The target is a Toprim domain-containing protein from Pseudomonadota.

Target sequence: MCHLLKNDKLVQANIGGRKRGCFHIIGDLSDKILICEGFATGASLHEDSGQRVVIAFDAGNLLPVAKNIRDLSPESEIIICGDNDLSGVGQTKAREAALSIGGKILIPPIPGQDWNDVLKGENHNA

Starting nanobody sequence: QVQLQESGGGLVQAGGSLRLSCAASGSKENILQMGWYRQAPGKQREFVAISFFGGSLYAGSVKGRFTISRDNAKNTVYLQMNSLEPEDTAVYYCNVLVGDPFYWGQGTQVTVSA

The two are predicted to dock like this:
């Protein structure tokens, strides 16, 4: 299930989760809003922080989603929780999204990780 | 170019407490995130806690025992470690994000004896 902002109203879209400006919300309204790419990352962020989390589905959608969330929540503190992927795309897209809306970024400092990796402590004993 | 000064490590018995500090200096920009990672001998560096505008996140293994806090006026992050266990023994590294690059501290040793 995917949401879009249309004429400043939240609408439901029947889209497979990877669409321009389409997002999914986890959790109730909170003081801060976290925006991230993946469902697993979003679930972990919400579970740990208790804050509302918005899932953008991929890095390229962070900017349009951030703009939609800022339109819905003009006064909220918005934090873009980006991936630290080896290509640098996750960091770059998160930074662009945050700058466009006067928000903040949150990036795992170890290359190759997303916040789900960090919070779950995925450690393979192999 | 940011300089990080860590302190507060040491030797403590299991069940004890320590408070780590990391002061950042030399930044002309606001520090976006500050946190703690740790590395035990023979293991990869792992997440402990991070403080950011609007909240904090914790590794599952320390949640409820460790508390991160930040003094933005001093650009200093703290880690209050309670109910310490031998498996918390590690070098604890401060980490900050300012603009583009991440900065790492030199680390402070925490040793928890049984």
């Amino acid at each position: 299930m995917c949401h879009l902002l249309k004429n400043d109203k939240l609408v439901q879209a029947n889209i497979g989760g990877r669409k321009r400006g389409c997002f999914h919300i986890i959790g109730d309204l909170s003081d801060k809003i976290l925006i991230c790419e993946g469902f697993a990352t979003g679930a972990s962020l919400h579970e740990d922080s208790g804050q509302r989390v918005v899932i953008a589905f991929d890095a390229g959608n962070l900017l349009p989603v951030a703009k939609n969330i800022r339109d819905l929540s003009p006064e909220s503190e918005i934090i873009i929780c980006g991936d630290n992927d080896l290509s640098g795309v996750g960091q770059t897209k998160a930074r662009e999204a945050a700058l466009s809306i006067g928000g903040k970024i949150l990036i795992p400092p170890i290359p190759g990780q997303d916040w789900n990796d960090v919070l779950k402590g995925e450690n393979h004993n192999a | 170019q940011v300089q990080l000064q860590e302190s507060g490590g040491g030797l403590v018995q299991a069940g004890g407490s320590l408070r780590l500090s990391c002061a950042a200096s030399g930044s002309k920009e606001n520090i976006l995130q500050m946190g703690w990672y740790r590395q035990a001998p023979g293991k990869q560096r792992e997440f402990v806690a991070i403080s950011f505008f609007g909240g904090s996140l914790y590794a599952g293994s320390v949640k409820g025992r460790f508390t991160i806090s930040r003094d933005n006026a001093k650009n200093t992050v703290y880690l209050q470690m309670n109910s310490l266990e031998p498996e918390d023994t590690a070098v604890y590294y401060c980490n900050v994000l300012v603009g583009d690059p991440f900065y790492w501290g030199q680390g402070t040793q925490v040793t928890v004896s049984a």

Every structure and every effect on binding described here is a computational prediction, not a measurement.

## Variant 1

What mutating the binder's Leu57 to Asn and Gly99 to Leu does is sharply reduce predicted binding. In the starting design, Leu57 of CDR2 rests against target Asp48, Trp115 and Leu119, while Gly99 of CDR3 hydrogen-bonds through its backbone to target Arg95. The variant cannot be placed reliably, and neither mutation can be blamed alone.

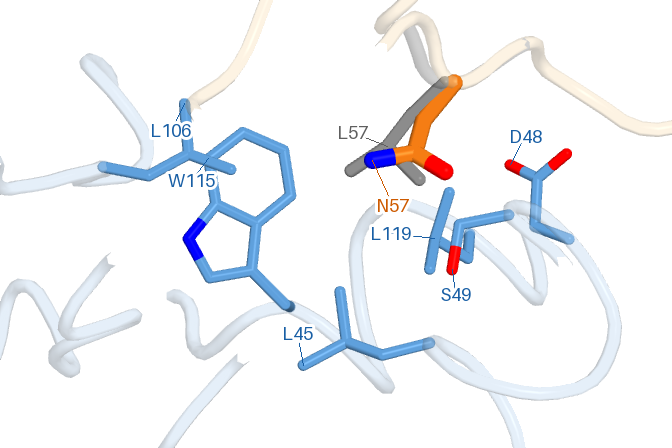
Leu57 to Asn, overlaid on the earlier pose near target Asp48, Trp115 and Leu119, with the old side chain gray, the new one orange and target residues blue. Each close-up shows one of several predicted models, with close polar atoms joined by dashes; some don't hold up in repeat predictions, and the text doesn't count them.

## Variant 2

Predicted binding with Gly99 to Val worsens greatly. The backbone hydrogen bond to target Arg95 gives way to an uncertain binding mode. Valine branches close to the main chain and may obstruct the loop shape that glycine allows.

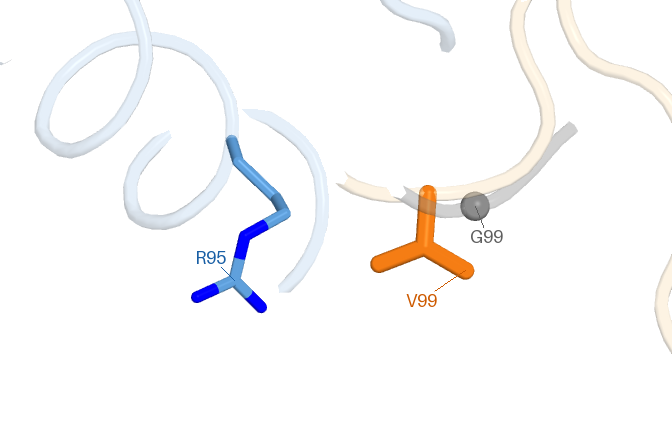
Gly99 to Val beside target Arg95.

## Variant 3

Phe53 to Arg and Gly54 to Trp make the nanobody a poorer binder in the model. Phe53 originally lies against target Glu77 and Lys104, and Gly54 grazes target Lys32. With no dependable pose for the variant, the effects of added charge and added bulk remain unresolved.

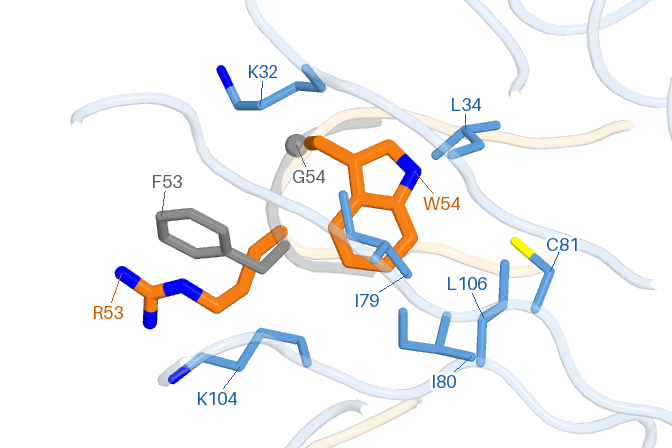
Phe53 to Arg and Gly54 to Trp, overlaid on the earlier pose near target Lys32, Ile79 and Lys104.

## Variant 4

Computed for Phe53 to Leu with Gly54 to Tyr: weaker binding. Tyr54 reaches target Lys32 and Glu77, but Leu53 only brushes target Lys104. Elsewhere, binder Leu57 leaves target Asp48 and Leu119, and binder Lys63 loses its hydrogen bond to the Asp48 backbone, suggesting that the pair unsettles CDR2 and its surroundings.

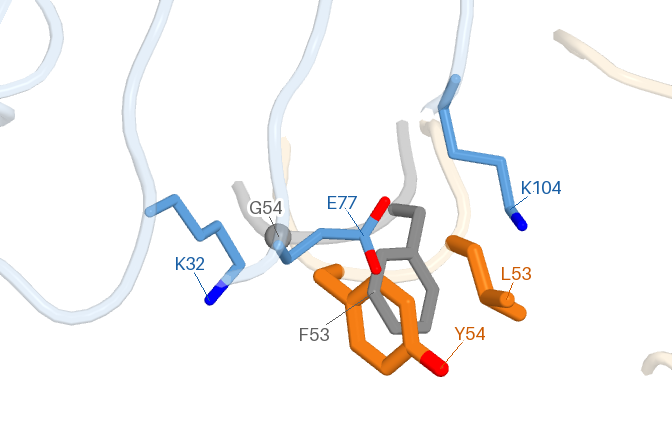
Phe53 to Leu and Gly54 to Tyr with target Lys32, Glu77 and Lys104.

## Variant 5

What Gln33 to Ser does is reduce predicted binding. This CDR1 glutamine lies on target Leu106 and hydrogen-bonds to the backbone of Ile107. Serine, probably too short to span the gap, loses that bond and scarcely reaches Leu106. Binder Phe53 also trades target Glu77 for Ile79.

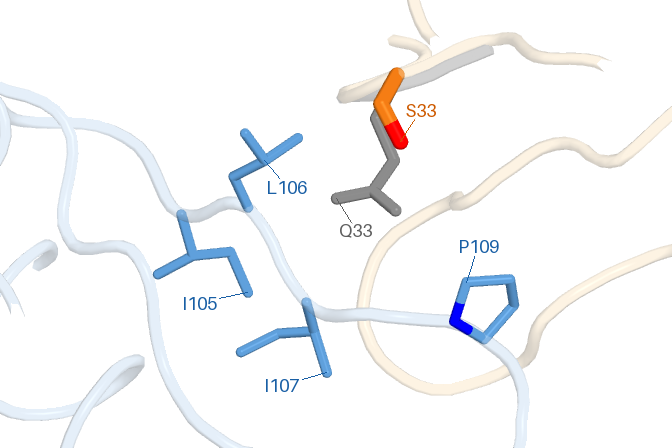
Gln33 to Ser near target Leu106 and Ile107.

## Variant 6

Modelled binding with Phe102 to Tyr worsens. The CDR3 phenylalanine sits against target Ile107, Pro108 and Pro109. An added hydroxyl may be hard to accommodate on this nonpolar patch, although the variant's placement is too uncertain to show it.

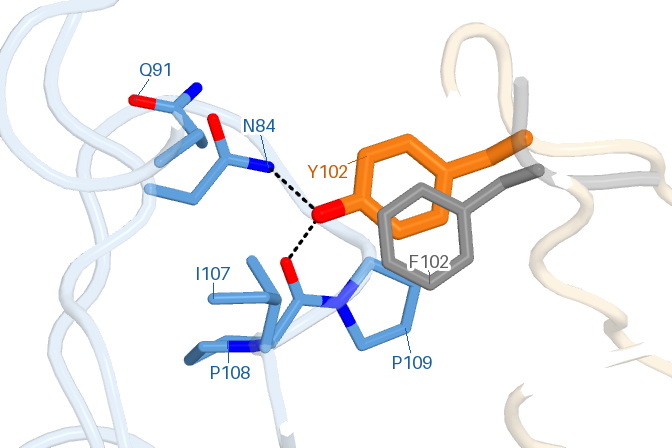
Phe102 to Tyr beside target Ile107, Pro108 and Pro109.

## Variant 7

Leu32 to Glu is predicted to make the nanobody bind far better. In CDR1, leucine offers only nonpolar contact with target Ile105. Glutamate still touches Ile105 and adds a salt bridge to Arg95 on a target helix, while binder Leu97 gains contact with target Ile107. The charge pairing is the likely source of the gain, and this variant replaces the starting sequence as the working design.

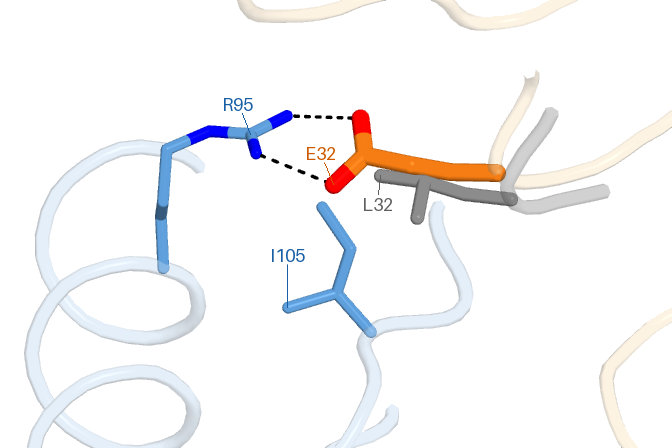
Leu32 to Glu with target Arg95 and Ile105.

## Variant 8

Computed for Leu57 to Tyr with Gly99 to Trp: much weaker binding. Large aromatic groups replace the leucine beside target Trp115 and the glycine bonded to target Arg95, and no trustworthy pose emerges. Crowding at either site is plausible.

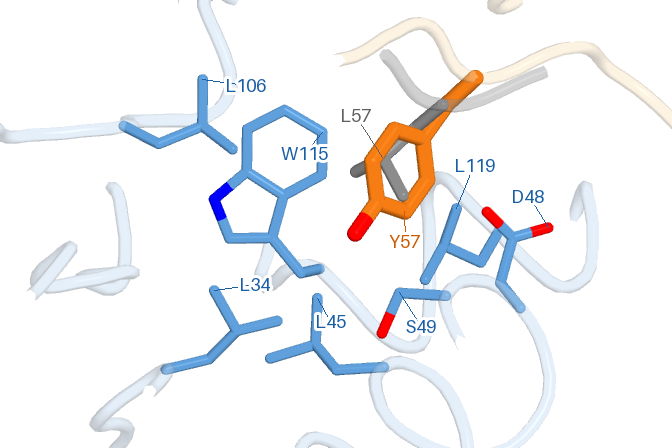
Leu57 to Tyr near target Asp48, Trp115 and Leu119.

## Variant 9

The effect of Gln33 to Ile is a steep fall in predicted binding. Isoleucine has no side-chain amide to reproduce glutamine's hydrogen bond to the target's Ile107 backbone. That may explain the loss, but the model does not settle on a convincing complex.

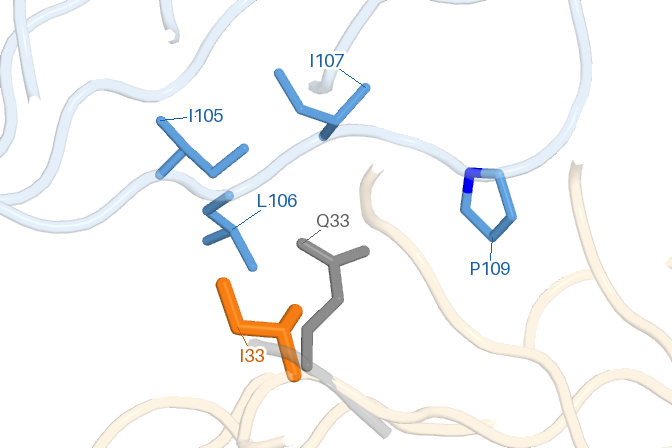
Gln33 to Ile, overlaid on the earlier pose near target Leu106 and Ile107.

## Variant 10

Predicted binding with Phe102 to Val improves. Where the ring spans target Ile107, Pro108 and Pro109, valine touches only Pro109. However, binder Ile50 now reaches Pro109 too, and binder Leu57 meets target Ser49, so the smaller side chain may let the whole binding face seat better. Val102 joins Glu32 in the working design.

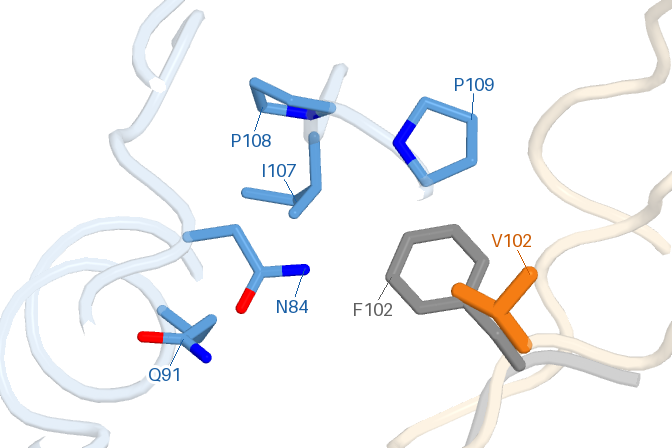
Phe102 to Val beside target Ile107, Pro108 and Pro109.

## Variant 11

Gly55 to Leu is expected to make the nanobody bind worse. The glycine has no stable target contact, whereas leucine meets target Lys32 and Gln51. Binder Arg45 and Phe53 also gain contacts, but Ile50 and Leu57 part from target Pro109 and Trp115, respectively, and binder Lys63 loses its hydrogen bond to target Asp48. These losses seem to outweigh the gains.

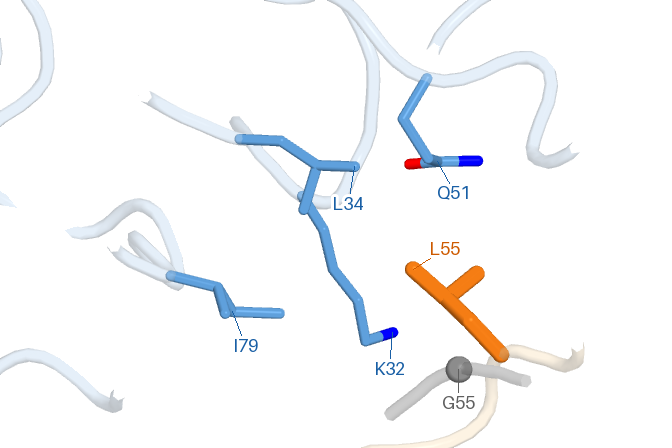
Gly55 to Leu among target Lys32, Leu34, Gln51 and Ile79.

## Variant 12

Computed for Phe52 to Glu with Gly55 to Leu: tighter binding. Phe52 covers target Ile79 and Leu106, whereas Glu52 lies along Lys104 and Leu106. Position 55, previously unengaged, now meets target Lys32, Leu34 and Ile79, although binder Glu32 slips off target Ile105.

Because Leu55 alone is unfavorable, Glu52 makes the difference in this setting, perhaps by vacating space so that leucine can reach the target's nonpolar strand residues. Glu52 is untested on its own. Both mutations enter the working design.

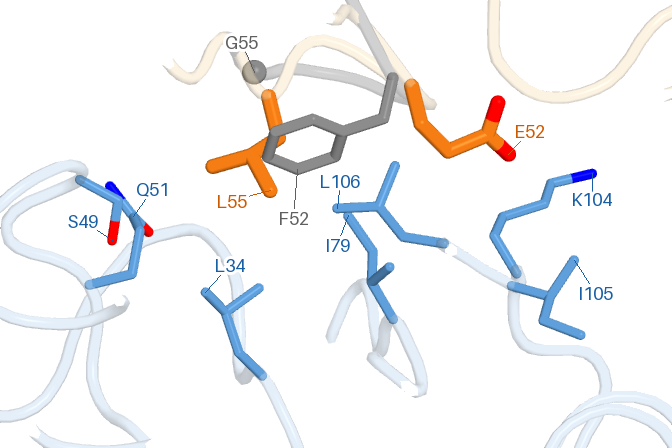
Phe52 to Glu and Gly55 to Leu with target Leu34, Ile79, Lys104 and Leu106.

## Variant 13

What Gly54 to Glu and Leu57 to His do is cut predicted binding severely. Glu54 turns a glancing contact with target Lys32 into a salt bridge. His57 hydrogen-bonds to target Asp48 and touches Leu119, but gives up Ser49 and Trp115. Binder Ile50 and Leu55 lose target Leu106 and Leu34, respectively, and binder Tyr58 loses its backbone bond to Asp48. The new polar pairings apparently cannot repay this disruption.

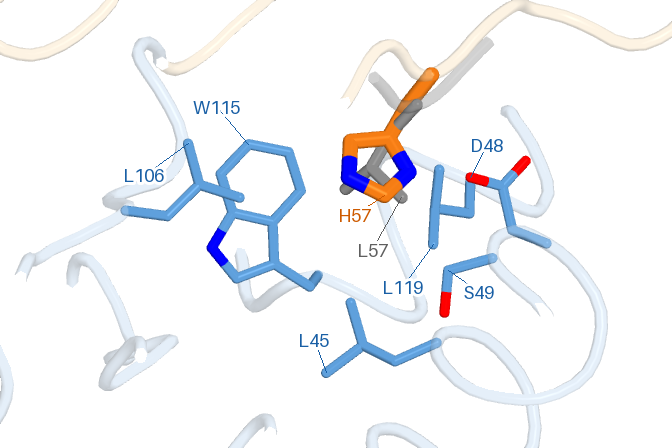
Leu57 to His near target Asp48, Trp115 and Leu119.

## Variant 14

Modelled binding with Leu57 to Phe worsens. The ring retains target Asp48 and Ser49 but exchanges Trp115 for Leu45 and Leu119. Meanwhile, binder Phe47 loses target Leu119, binder Ile50 loses target Leu106, and the binder's Tyr58 backbone releases Asp48. The larger residue appears to gain its contacts at its neighbors' expense.

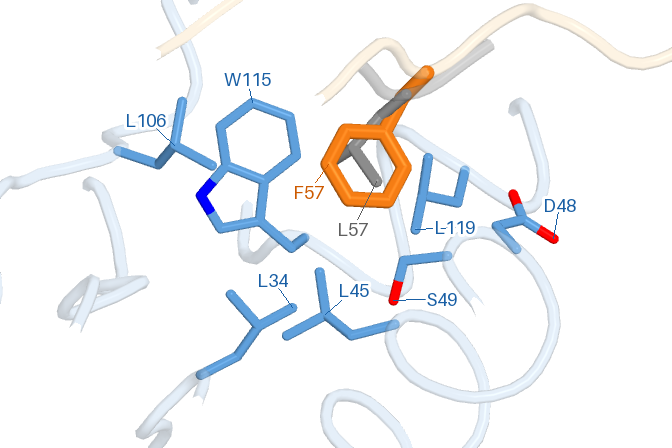
Leu57 to Phe among target Leu45, Asp48, Ser49, Trp115 and Leu119.

## Variant 15

Leu57 to Phe with Asn95 to Asp makes for a poorer predicted binder. Phe57 again trades target Trp115 for Leu45 and Leu119, with the same losses at binder Phe47 and Ile50, and binder Leu55 leaves target Lys32. Binder position 95 touches target Pro109 either way, and its new charge does not rescue the phenylalanine.

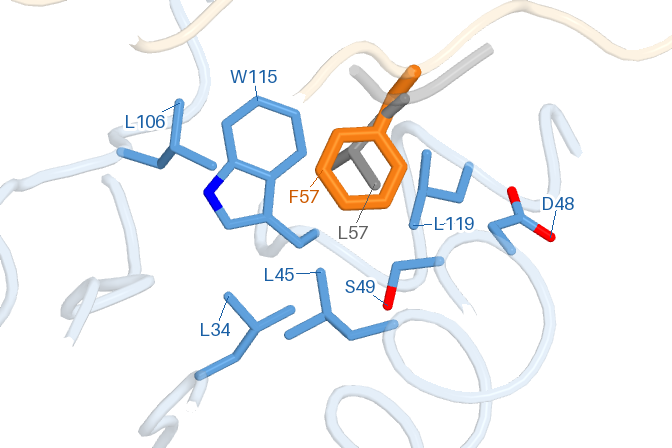
Leu57 to Phe with target Leu45, Leu106, Trp115 and Leu119.

## Variant 16

Computed for Gln33 to Leu: far weaker binding. Leucine loses the hydrogen bond to the target's Ile107 backbone and only skims Leu106. The salt bridge from binder Glu32 to target Arg95 also disappears, as do contacts from binder Glu52 and Phe53 to target Lys104 and Glu77. Together with the serine and isoleucine results, this suggests that glutamine holds the binder in register.

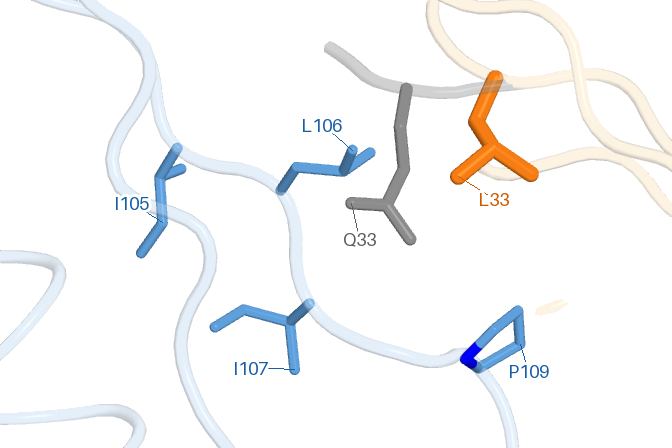
Gln33 to Leu near target Leu106 and Ile107.

## Variant 17

What Tyr58 to His does is lower predicted binding. Both residues hydrogen-bond through the backbone to target Asp48, so the contacts do not explain the decline.

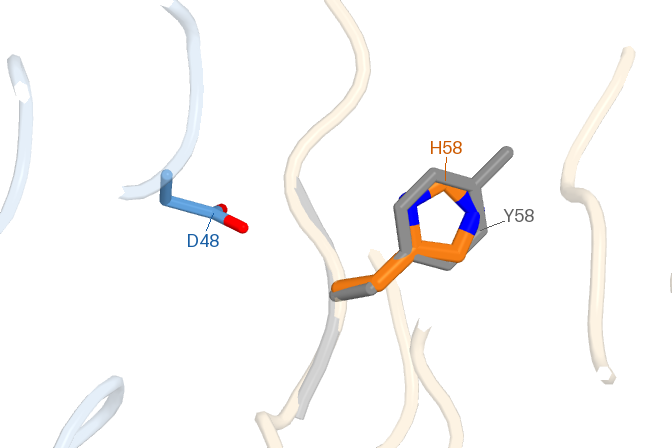
Tyr58 to His beside target Asp48.

## Variant 18

Predicted binding with Leu55 to Asp worsens sharply. Aspartate forms a salt bridge with target Lys32 and still touches Ile79, but loses Leu34. Binder Glu52 now sits near the like-charged target Glu77, and binder Ile50, Phe53 and Leu57 shed contacts. Repulsion and the placing of a carboxylate on nonpolar surface probably cost more than the bridge returns.

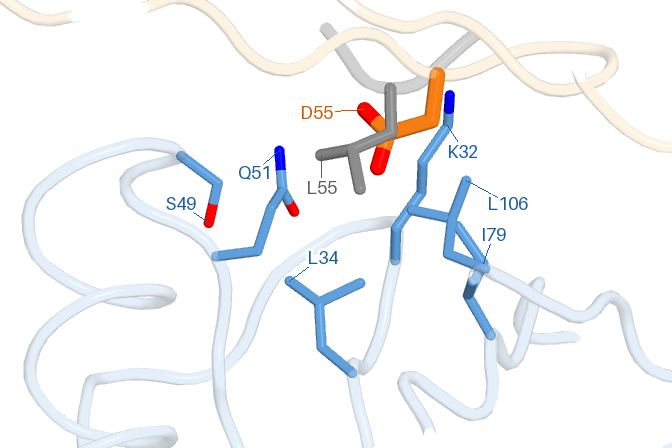
Leu55 to Asp among target Lys32, Leu34 and Ile79.

## Variant 19

Gly99 to Ser leaves the nanobody binding about as well in the model. The backbone hydrogen bond to target Arg95 persists, suggesting that a small side chain fits where valine does not. The working design keeps glycine.

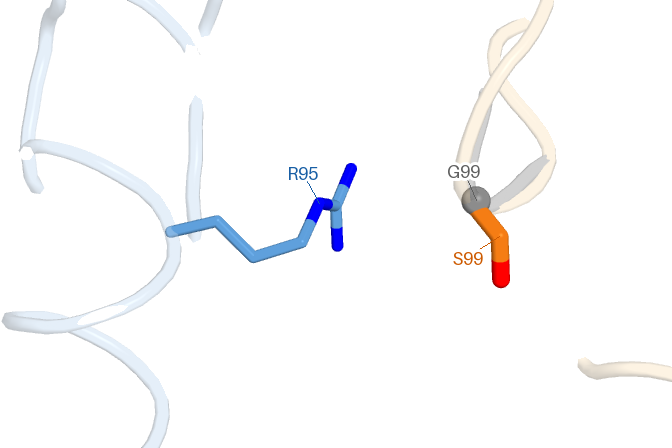
Gly99 to Ser beside target Arg95.

## The resulting design

The best design is variant 12, which carries Leu32 to Glu, Phe52 to Glu, Gly55 to Leu and Phe102 to Val. Its interface is modelled with confidence, and it is predicted to bind far better than the starting nanobody.

Final sequence: QVQLQESGGGLVQAGGSLRLSCAASGSKENIEQMGWYRQAPGKQREFVAISEFGLSLYAGSVKGRFTISRDNAKNTVYLQMNSLEPEDTAVYYCNVLVGDPVYWGQGTQVTVSA

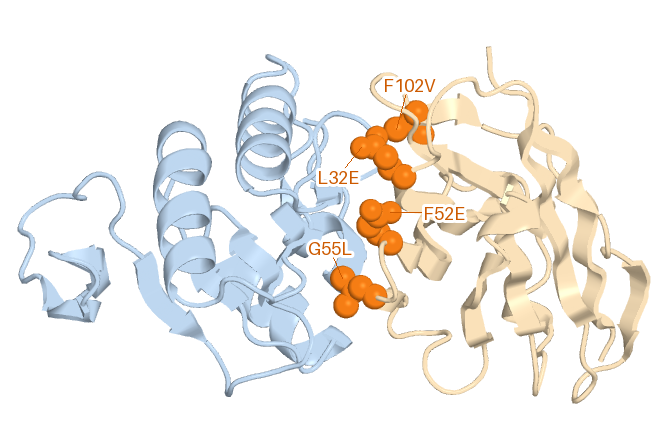
The final complex, with the target pale blue, the binder pale orange and the side chains that differ from the start as orange spheres.

The predictions favor a binder that covers the target's nonpolar surface around Leu106, Pro109 and Trp115 and secures it with well-placed polar groups. In CDR1, that means glutamate at 32 to pair with target Arg95 and glutamine at 33 to bond to the target's Ile107 backbone. CDR2 does best with leucine at 55, facing target Leu34 and Ile79, provided glutamate at 52 accompanies it, and with Phe53, Gly54, Leu57 and Tyr58 retained. In CDR3, the preference is for glycine or serine at 99 and a compact valine at 102. The framework contributes too, though it is untested by mutation: Tyr37 and Trp104 cover target Pro109 and Ile110, binder Phe47 meets target Val118 and Leu119, and binder Lys63 pairs with target Asp48.

The same predictions argue against removing the amide at binder position 33, placing rings at 57 or 102, adding bulk at 99, or putting aspartate at 55. They also disfavor salt bridges and hydrogen bonds gained at the cost of the surrounding nonpolar fit.